The target is a DNA-binding response regulator of the OmpR family from Nocardioides, and the binder is a nanobody (VHH) of 123 residues.

Target sequence: MVTPGRILVAERDPELLELVVPVLRLAGHRVTAARDGLQALGLWRNQPFDLVVLGMVLPRLTGLEVLHELRADAERTQSAVIMLSSLGTREEVRTAVLAGADEVLATPFTVQVLRTRVEELLAERALVGAST

Starting nanobody: DVQLVESGGGLVQPGGSLRLSCVASGFAIRNNDVGWVRQAPGKGLEWVSYILISGRTLYADSVEGRFAISRDNAKNTLYLQMNRLKPEDTAVYYCAKEFFGTDDDDDLLVGIAGQGTQVTVSS

This is the structural model for those sequences.
């Protein structure tokens, strides 16, 4: 069961964006793309997103720095966050989870794996919002 | 009616200092990422510095170590202390909210900016 969502995809690599964004849009989601960490944060502050797919290496603000800023914002509705890890080390994954990531995916990954994890987190978020 | 009003620009010799001020109305600076961008003659906008809601400060490489951004949330005012000014710093400086460009893009987009204040560094 697919829950349509508002998704921000922040990734420096345009080839990865060109693979991920169309797959998520075809699945019925509204997807906004950013290639810069400060741009991603600005977009997130100015419109609602249910989920953020966040690369680790971004200009101006790294992915972990963006995640920190999202989680420190007490005014805006929080988003689920999937971090894309290029190293996949246990330390990198632990750091991201402690910073507040809901999921960490190591590259390389298939687009289908990413879509599945996106949809699982969106479904979990919808259940939490509806439990009242 | 969101407004940003910059002041503090002027003519200064190389090596000198200026402090720019930006008074915001219609929104709280403490609840927004805000900063400074500049436009040199004949060039696009260049981001200079931002202060995030968390208080984290960011600087372009060209100004790091020379410029200091700060805010006074009680006065709803943003500042840019500019030290060791160089002729290359000559530009119109804008206080800005909402940043949409990249660091290698000469066509930087900001959502809301003020009228600007001229800084001229010349002997």
């Amino acid at each position: 069961m697919v829950t349509p969502g508002r998704i921000l995809v922040a990734e420096r690599d345009p080839e990865l964006l060109e693979l991920v964004v169309p797959v998520l849009r075809l699945a019925g989601h509204r997807v906004t793309a950013a290639r810069d960490g400060l741009q991603a944060l600005g977009l997130w502050r100015n419109q609602p997103f249910d989920l953020v797919v966040l690369g680790m290496v971004l200009p101006r603000l790294t992915g972990l720095e963006v995640l920190h800023e999202l989680r420190a914002d007490a005014e805006r509705t929080q988003s689920a966050v999937i971090m894309l890890s290029s190293l996949g080390t246990r330390e990198e994954v632990r750091t991201a989870v402690l910073a507040g990531a809901d999921e960490v995916l190591a590259t390389p990954f298939t687009v289908q794996v990413l879509r599945t994890r996106v949809e699982e987190l969106l479904a979990e978020r919808a259940l939490v919002g509806a439990s009242t | 009616d969101v407004q940003l009003v910059e002041s503090g620009g002027g003519l200064v010799q190389p090596g000198g200092s200026l402090r720019l001020s930006c008074v915001a109305s219609g929104f709280a600076i403490r609840n927004n990422d805000v900063g400074w961008v500049r436009q040199a003659p004949g060039k696009g906008l260049e981001w200079v510095s931002y202060i995030l809601i968390s208080g984290r400060t960011l600087y372009a490489d060209s100004v790091e170590g020379r410029f200091a951004i700060s805010r006074d949330n009680a006065k709803n005012t943003l500042y840019l202390q500019m030290n060791r000014l160089k002729p290359e710093d000559t530009a119109v400086y804008y206080c800005a909210k909402e940043f949409f460009g990249t660091d290698d893009d000469d066509d930087l987009l900001v959502g809301i900016a003020g009228q600007g204040t001229q800084v001229t560094v010349s002997s």

The site spans helices and neighbouring loops of the target. Leu38, Leu41 and Leu61 offer hydrophobic surface, alongside polar Gln39, acidic Glu65, Glu69 and Glu75, and basic Arg45, Arg60 and Arg76. Numbering runs sequentially along each chain and follows no antibody scheme. Every structure and outcome here is a computational prediction, and none comes from an assay. Swaps are always in the nanobody, and each mutant is built on and compared with the incumbent, the best design so far.

The first mutant is Ser54Arg, replacing a serine that hydrogen-bonds to the target's Glu69. It comes out behind in the prediction. No reliable pose emerges, so its contacts are unknown. Arginine would complement the glutamate's charge, but it may be too long for this space.

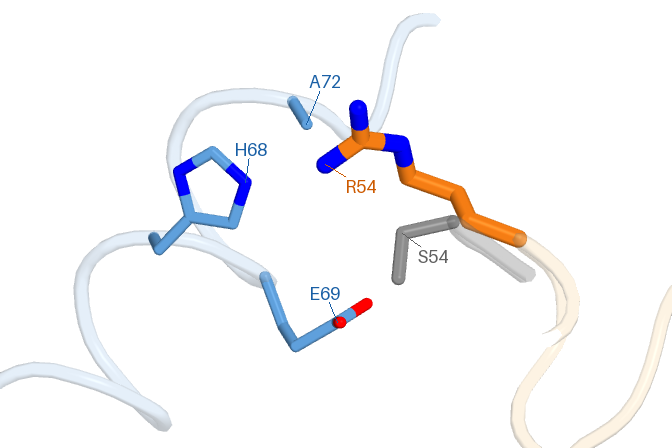
Ser54Arg beside His68, Glu69 and Ala72, with the old side chain in gray, the new one in orange and target residues in blue. Throughout, dashed lines are the polar contacts of just the one model drawn; the text goes by what most predictions agree on, which may be fewer bonds.

Ser54Asp changes the same partner of the target's Glu69. Predicted binding is greatly reduced, and the pose is again uncertain. Aspartate is short, but it cannot normally donate a hydrogen bond as serine does, and its charge probably repels the glutamate.

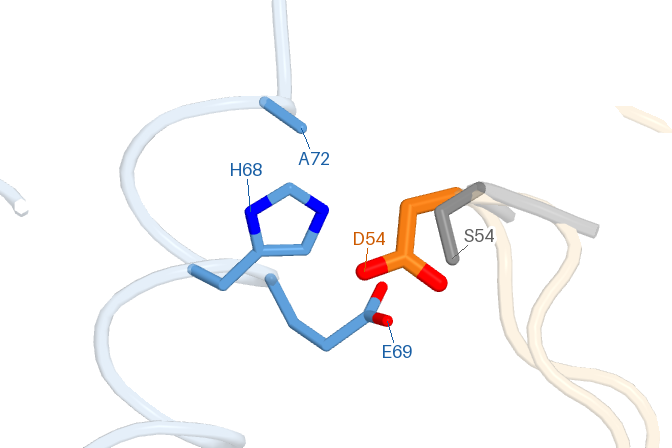
Ser54Asp, laid onto the incumbent's pose, near target residues His68, Glu69 and Ala72.

Tyr50Phe removes the hydroxyl from a ring resting against the target's Leu38. Predicted binding is essentially unchanged, and the incumbent keeps its tyrosine. Phenylalanine meets the same leucine, which suggests that the ring supplies this contact and the hydroxyl adds little.

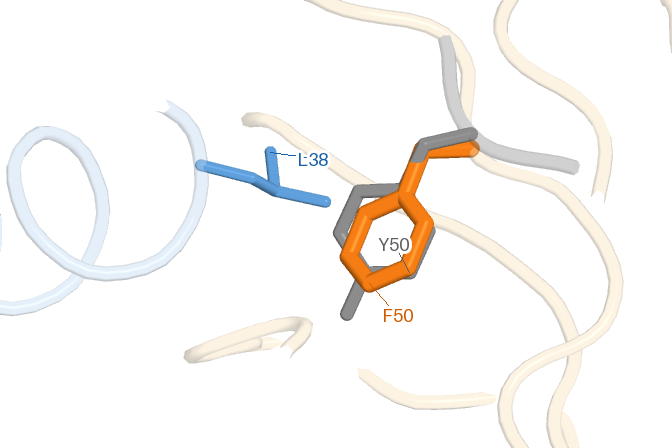
Tyr50Phe next to the target's Leu38.

Leu52Trp+Phe99Leu+Asp103Gln alters three positions. Leu52 nestles among the target's Leu41, Leu61 and Glu69, Phe99 grazes its Gln39 and Gly42, and Asp103 has no lasting contact. The mutant is expected to be a weaker binder. It cannot be placed on the target with confidence. Crowding by tryptophan is plausible, though the three effects cannot be separated.

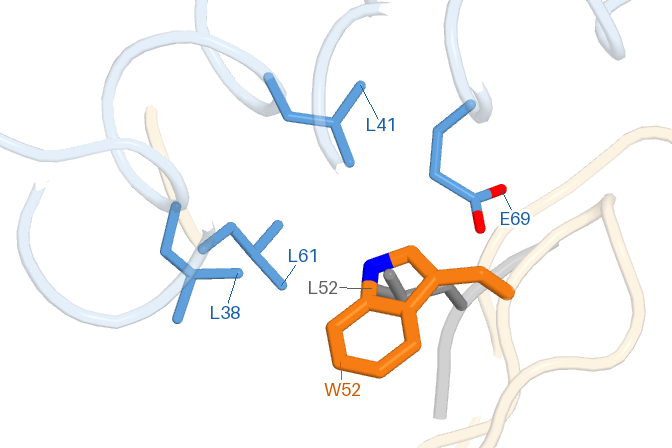
Leu52Trp among target residues Leu38, Leu41, Leu61 and Glu69.

Asp33Trp replaces an aspartate that lies against the target's Arg45 and forms a salt bridge with it. The predicted effect is strongly negative, and no dependable pose results. The likely cost is the lost charge pair, perhaps compounded by the bulk of the indole ring.

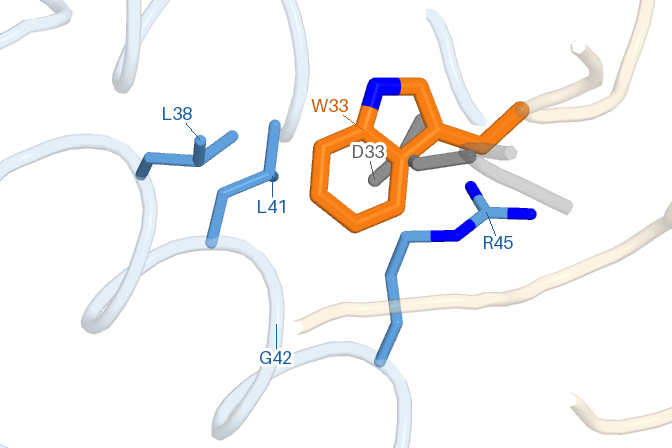
Asp33Trp with target residues Leu38, Leu41, Gly42 and Arg45.

Phe100Leu changes a residue linked to the target's Gln39 by a backbone hydrogen bond. Predicted binding is improved, and this mutant becomes the incumbent. The bond persists, and the nanobody's neighbouring Phe99 now presses against Gln39. A smaller side chain at 100 may let the loop settle more closely on the helix.

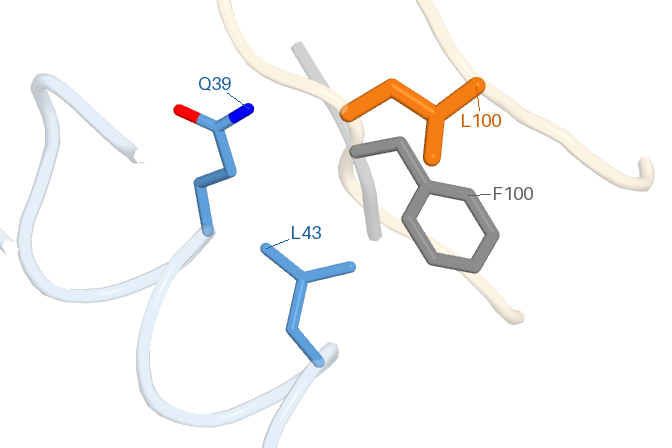
Phe100Leu beside the target's Gln39 and Leu43.

Phe99Thr swaps that neighbour, whose ring in the new incumbent contacts the target's Leu38, Gln39 and Arg60. The prediction puts this mutant behind. Threonine gives up all three contacts and only brushes the target's Asn46, presumably because it is too small to cover the same surface.

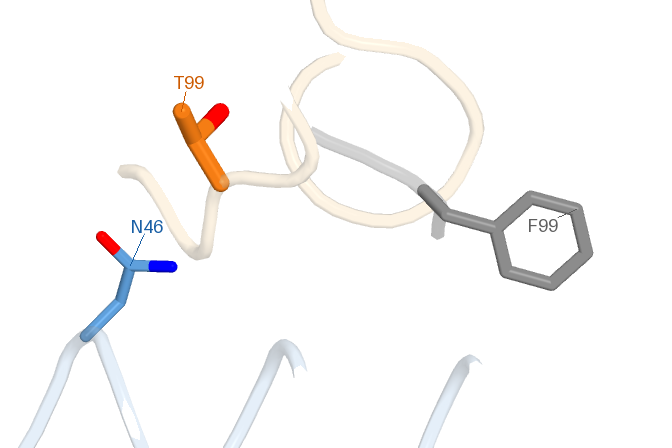
Phe99Thr near the target's Asn46, with the old binder laid onto the new pose.

Ile53Ala+Phe99Tyr+Leu100Tyr changes the same ring, the leucine bonded through the backbone to the target's Gln39, and an isoleucine leaning on its Arg45. Predicted binding is reduced. Ala53 scarcely reaches Arg45, and Tyr99 moves to the target's Gly42, Leu43 and Asn46. Tyr100 takes over Leu38 and Gln39 and hydrogen-bonds to Arg60. The loop appears to have rearranged unfavorably, but no single swap can be blamed.

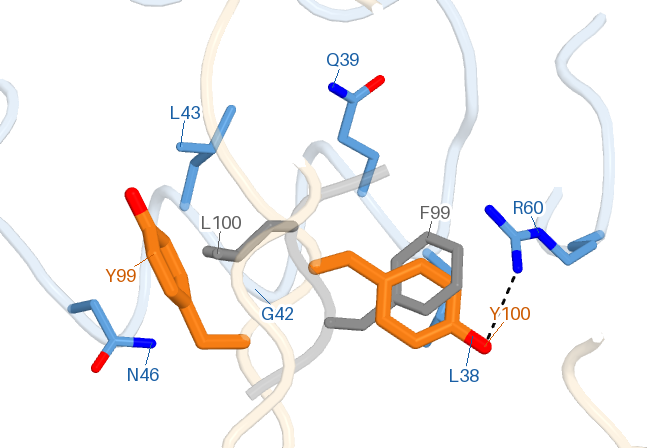
Phe99Tyr+Leu100Tyr with target residues Leu38, Gln39, Gly42, Leu43, Asn46 and Arg60, the old binder laid onto the new pose.

Gly101Asn adds a side chain where glycine skims the target's Gln39. The predicted effect is negative. Asparagine makes only glancing contact with Gln39 and Leu43, while the nanobody's Tyr50 loses its packing with Leu38 and its Phe99 loses that with Gln39. Glycine's backbone freedom may be what lets the loop seat properly.

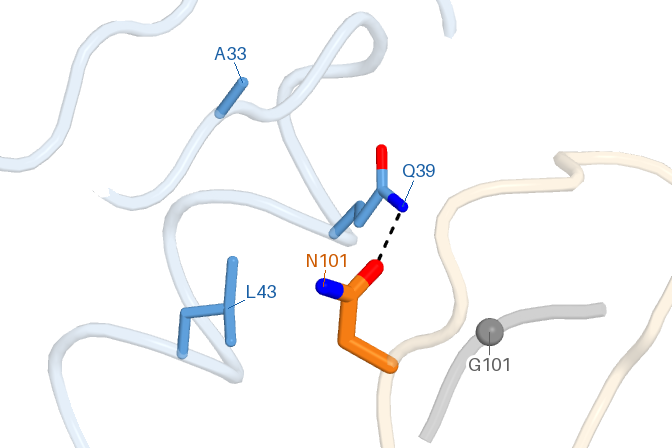
Gly101Asn near target residues Ala33, Gln39 and Leu43, with the old binder laid onto the new pose.

Glu98Arg reverses the charge of a residue in faint contact with the target's Asn46. This mutant is expected to bind more weakly. Arginine is just as loosely engaged, but the pose shifts. The nanobody's Asn31, Ser54 and Arg56 gain contacts with Glu75, Glu69 and Leu61 respectively, while its Trp47 parts from Arg60 and its Phe99 from Gln39. Position 98 seems to act indirectly, through how the nanobody sits.

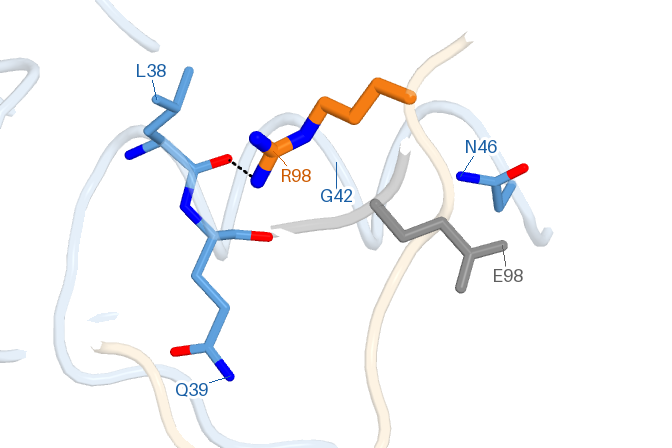
Glu98Arg with target residues Leu38, Gln39, Gly42 and Asn46.

Glu98Pro puts a rigid residue at the same spot near the target's Asn46. It too comes out behind in the prediction. Proline hardly engages Asn46, and the pose moves again. The nanobody gains contacts with the target's Glu75 and Arg76, but loses packing against Leu38, Arg60 and Leu61, and its Asp33 approaches the like-charged Glu69. Both swaps suggest that Glu98 helps maintain the binding orientation.

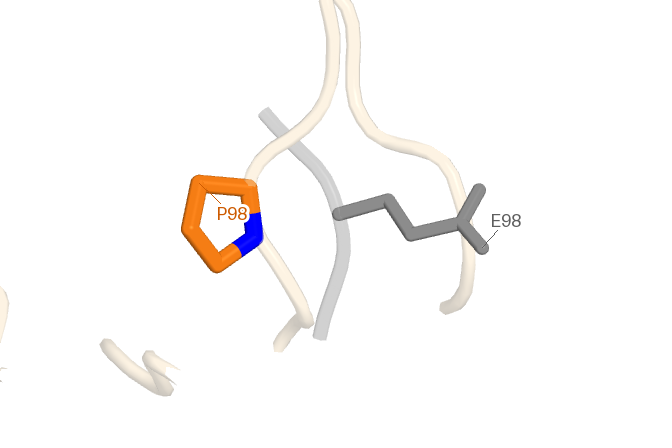
Glu98Pro, with the old binder laid onto the new pose and no target residue close enough to draw.

In Ile29Phe+Asn31Lys+Ile53Ala, the outgoing Ile29 has no steady partner, Asn31 has a backbone hydrogen bond to the target's Arg76, and Ile53 rests on its Arg45. The mutant comes out ahead in the prediction, and all three swaps enter the incumbent. Lys31 keeps the backbone bond and adds packing and a salt bridge with the target's Glu75. Phe29 remains unengaged, and Ala53 only grazes Arg45. Elsewhere, the nanobody's Asn32 hydrogen-bonds to Arg76 and its Arg56 reaches Leu61. The new charge pair is an appealing explanation, but no mutant isolates it.

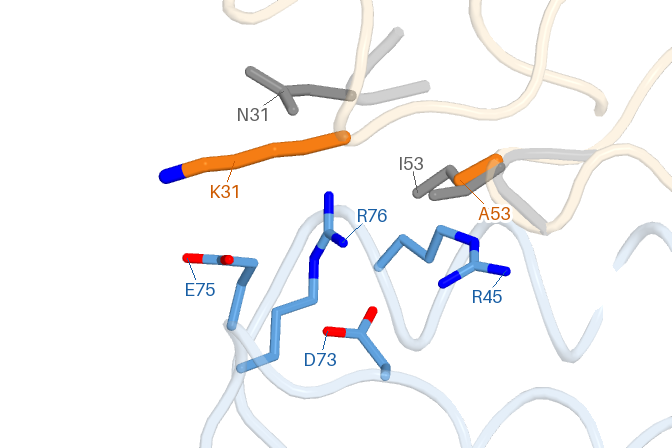
Asn31Lys+Ile53Ala with target residues Arg45, Asp73, Glu75 and Arg76.

Phe99Lys puts a flexible, charged chain in place of the ring covering the target's Leu38, Gln39 and Arg60. The result is expected to be a much weaker binder. Lysine retains only Leu38, and the nanobody's Trp47 and Tyr50 both lose that leucine. New contacts from its Glu98 to Gly42, Arg45 and Asn46 do not compensate. A positive charge probably sits poorly between a leucine and an arginine.

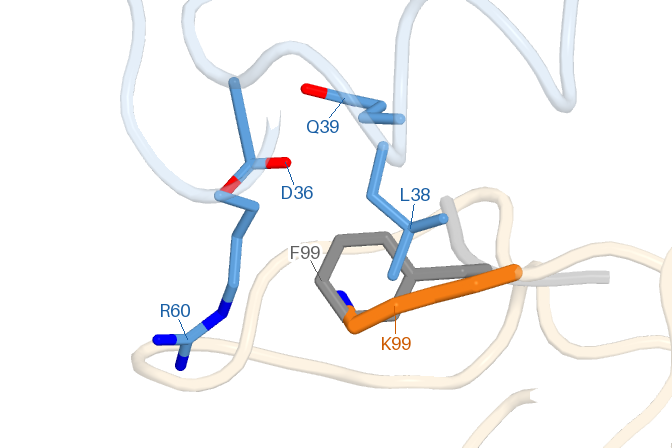
Phe99Lys among target residues Asp36, Leu38, Gln39 and Arg60.

Phe99Tyr adds a hydroxyl to the same ring beside the target's Leu38, Gln39 and Arg60. The predicted effect is positive, making this the incumbent. Tyrosine stays against Leu38 and Gln39 and hydrogen-bonds to Arg60, while the nanobody's Leu100 gains packing with Gly42. A ring with a polar tip seems to suit this mixed surface. The same swap lay elsewhere when Leu100Tyr accompanied it, so a combination can conceal a useful change.

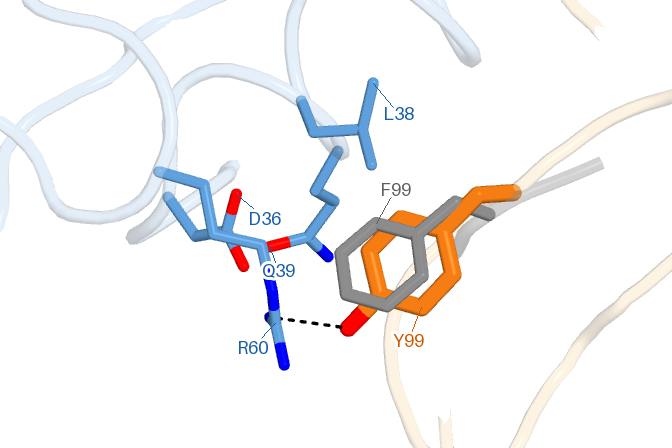
Phe99Tyr among target residues Asp36, Leu38, Gln39 and Arg60.

Lys31Ala+Arg56Tyr+Leu58Phe replaces the lysine salt-bridged to the target's Glu75, the arginine salt-bridged to its Glu65, and a leucine against its Leu38 and Leu61. Predicted binding is reduced. Ala31 still touches Glu75 and keeps the backbone bond to Arg76. Tyr56 lies on Leu61 and hydrogen-bonds to Glu65, and Phe58 contacts Arg60 as well as both leucines. The nanobody's Glu98 and Tyr99 also gain packing. Both salt bridges are gone, however, and their loss may outweigh the added contact.

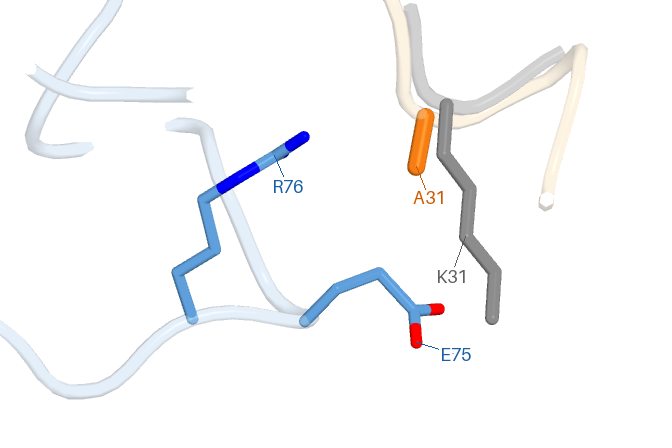
Lys31Ala beside the target's Glu75 and Arg76.

Arg56Ile changes only the arginine that lies along the target's Glu65 and pairs with its charge. This mutant falls far behind in the prediction. Isoleucine merely brushes the target's Glu69. Farther off, the nanobody's Lys31 loses its salt bridge to Glu75 and its Leu100 loses the backbone bond to Gln39. The long, charged arginine thus appears to steady the wider interface.

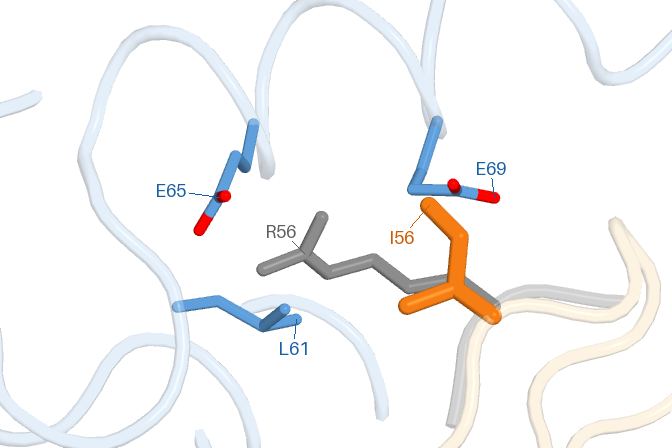
Arg56Ile with target residues Leu61, Glu65 and Glu69.

Arg30His+Ser54Thr+Arg56Leu alters an arginine just within reach of the target's Glu75, the serine bonded to its Glu69, and the arginine paired with its Glu65. Predicted binding drops sharply. His30 has no stable contact, while Thr54 keeps the hydrogen bond and also packs against Glu69. Leu56 only skims Leu61, Glu65 and Glu69, and the nanobody's Asp33 ends up near the negative charge of Glu69. Given Arg56Ile, losing Arg56 is the likeliest cause, though the other swaps may contribute.

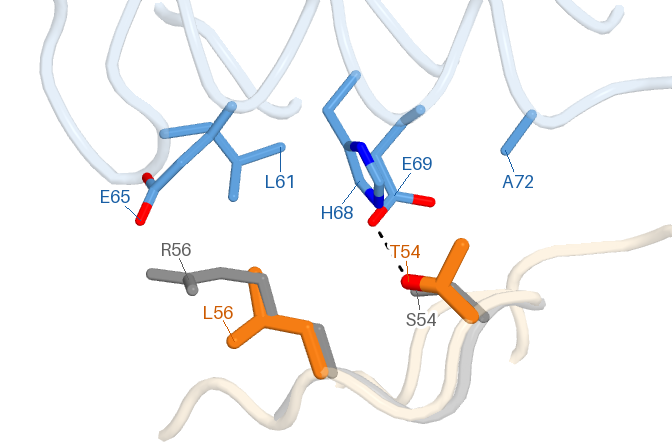
Ser54Thr+Arg56Leu with target residues Leu61, Glu65, His68, Glu69 and Ala72.

Leu100Phe restores the starting residue where leucine now contacts the target's Gly42 and Leu43 and has a backbone bond to Gln39. The predicted effect is negative. Phenylalanine keeps these contacts and adds Asn46, and the nanobody's Glu98 gains contacts with Gly42 and Asn46. The contacts do not explain the outcome, but it agrees with the earlier preference for leucine.

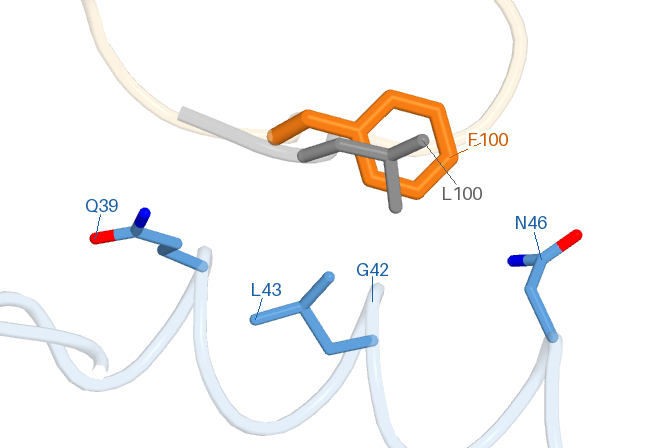
Leu100Phe with target residues Gln39, Gly42, Leu43 and Asn46.

The best design overall carries Ile29Phe+Asn31Lys+Ile53Ala+Phe99Tyr+Leu100 in place of Phe100, that is, the swaps of the three mutants that became incumbents. It is expected to be a much stronger binder than the start, and its interface is modelled with confidence.

Final nanobody: DVQLVESGGGLVQPGGSLRLSCVASGFAFRKNDVGWVRQAPGKGLEWVSYILASGRTLYADSVEGRFAISRDNAKNTLYLQMNRLKPEDTAVYYCAKEYLGTDDDDDLLVGIAGQGTQVTVSS

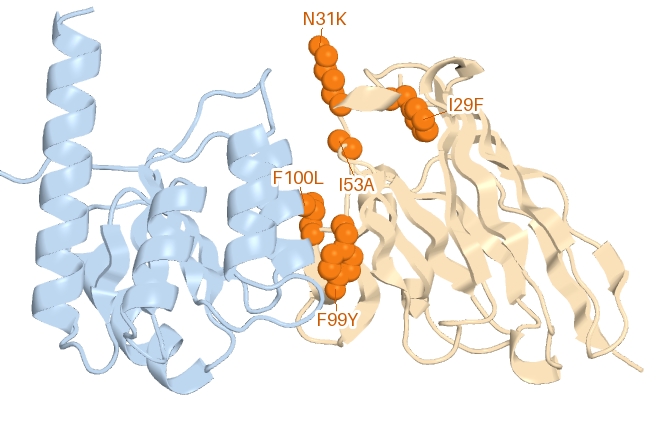
The whole final complex, with the target in pale blue, the binder in pale orange and side chains that differ from the start as orange spheres.

Against this target, the predictions favor hydrophobic packing supported by matched charges. The nanobody's Trp47, Tyr50, Leu52 and Leu58 cover the target's Leu38, Leu41 and Leu61, with phenylalanine serving about as well at 50. Arginine at 56 pairs with the target's Glu65 and aspartate at 33 with its Arg45, and single swaps at either carry a large predicted cost. Lysine at 31 pairs with Glu75, although its benefit is seen only in combination, and positions 31 and 32 both hydrogen-bond to Arg76. A small hydroxyl side chain at 54 suits the target's Glu69.

In the nanobody's long loop, the predictions favor tyrosine at 99, facing the target's Leu38, Gln39 and Arg60, and leucine at 100, facing its Gly42 and Leu43. Glu98 and Gly101 are best retained despite their slight contact with the target. The choices to avoid are aliphatic residues at 56, tryptophan at 33, either charge at 54, small or positive side chains at 99, and aromatic rings at 100. Extra contacts alone are no assurance of better predicted binding.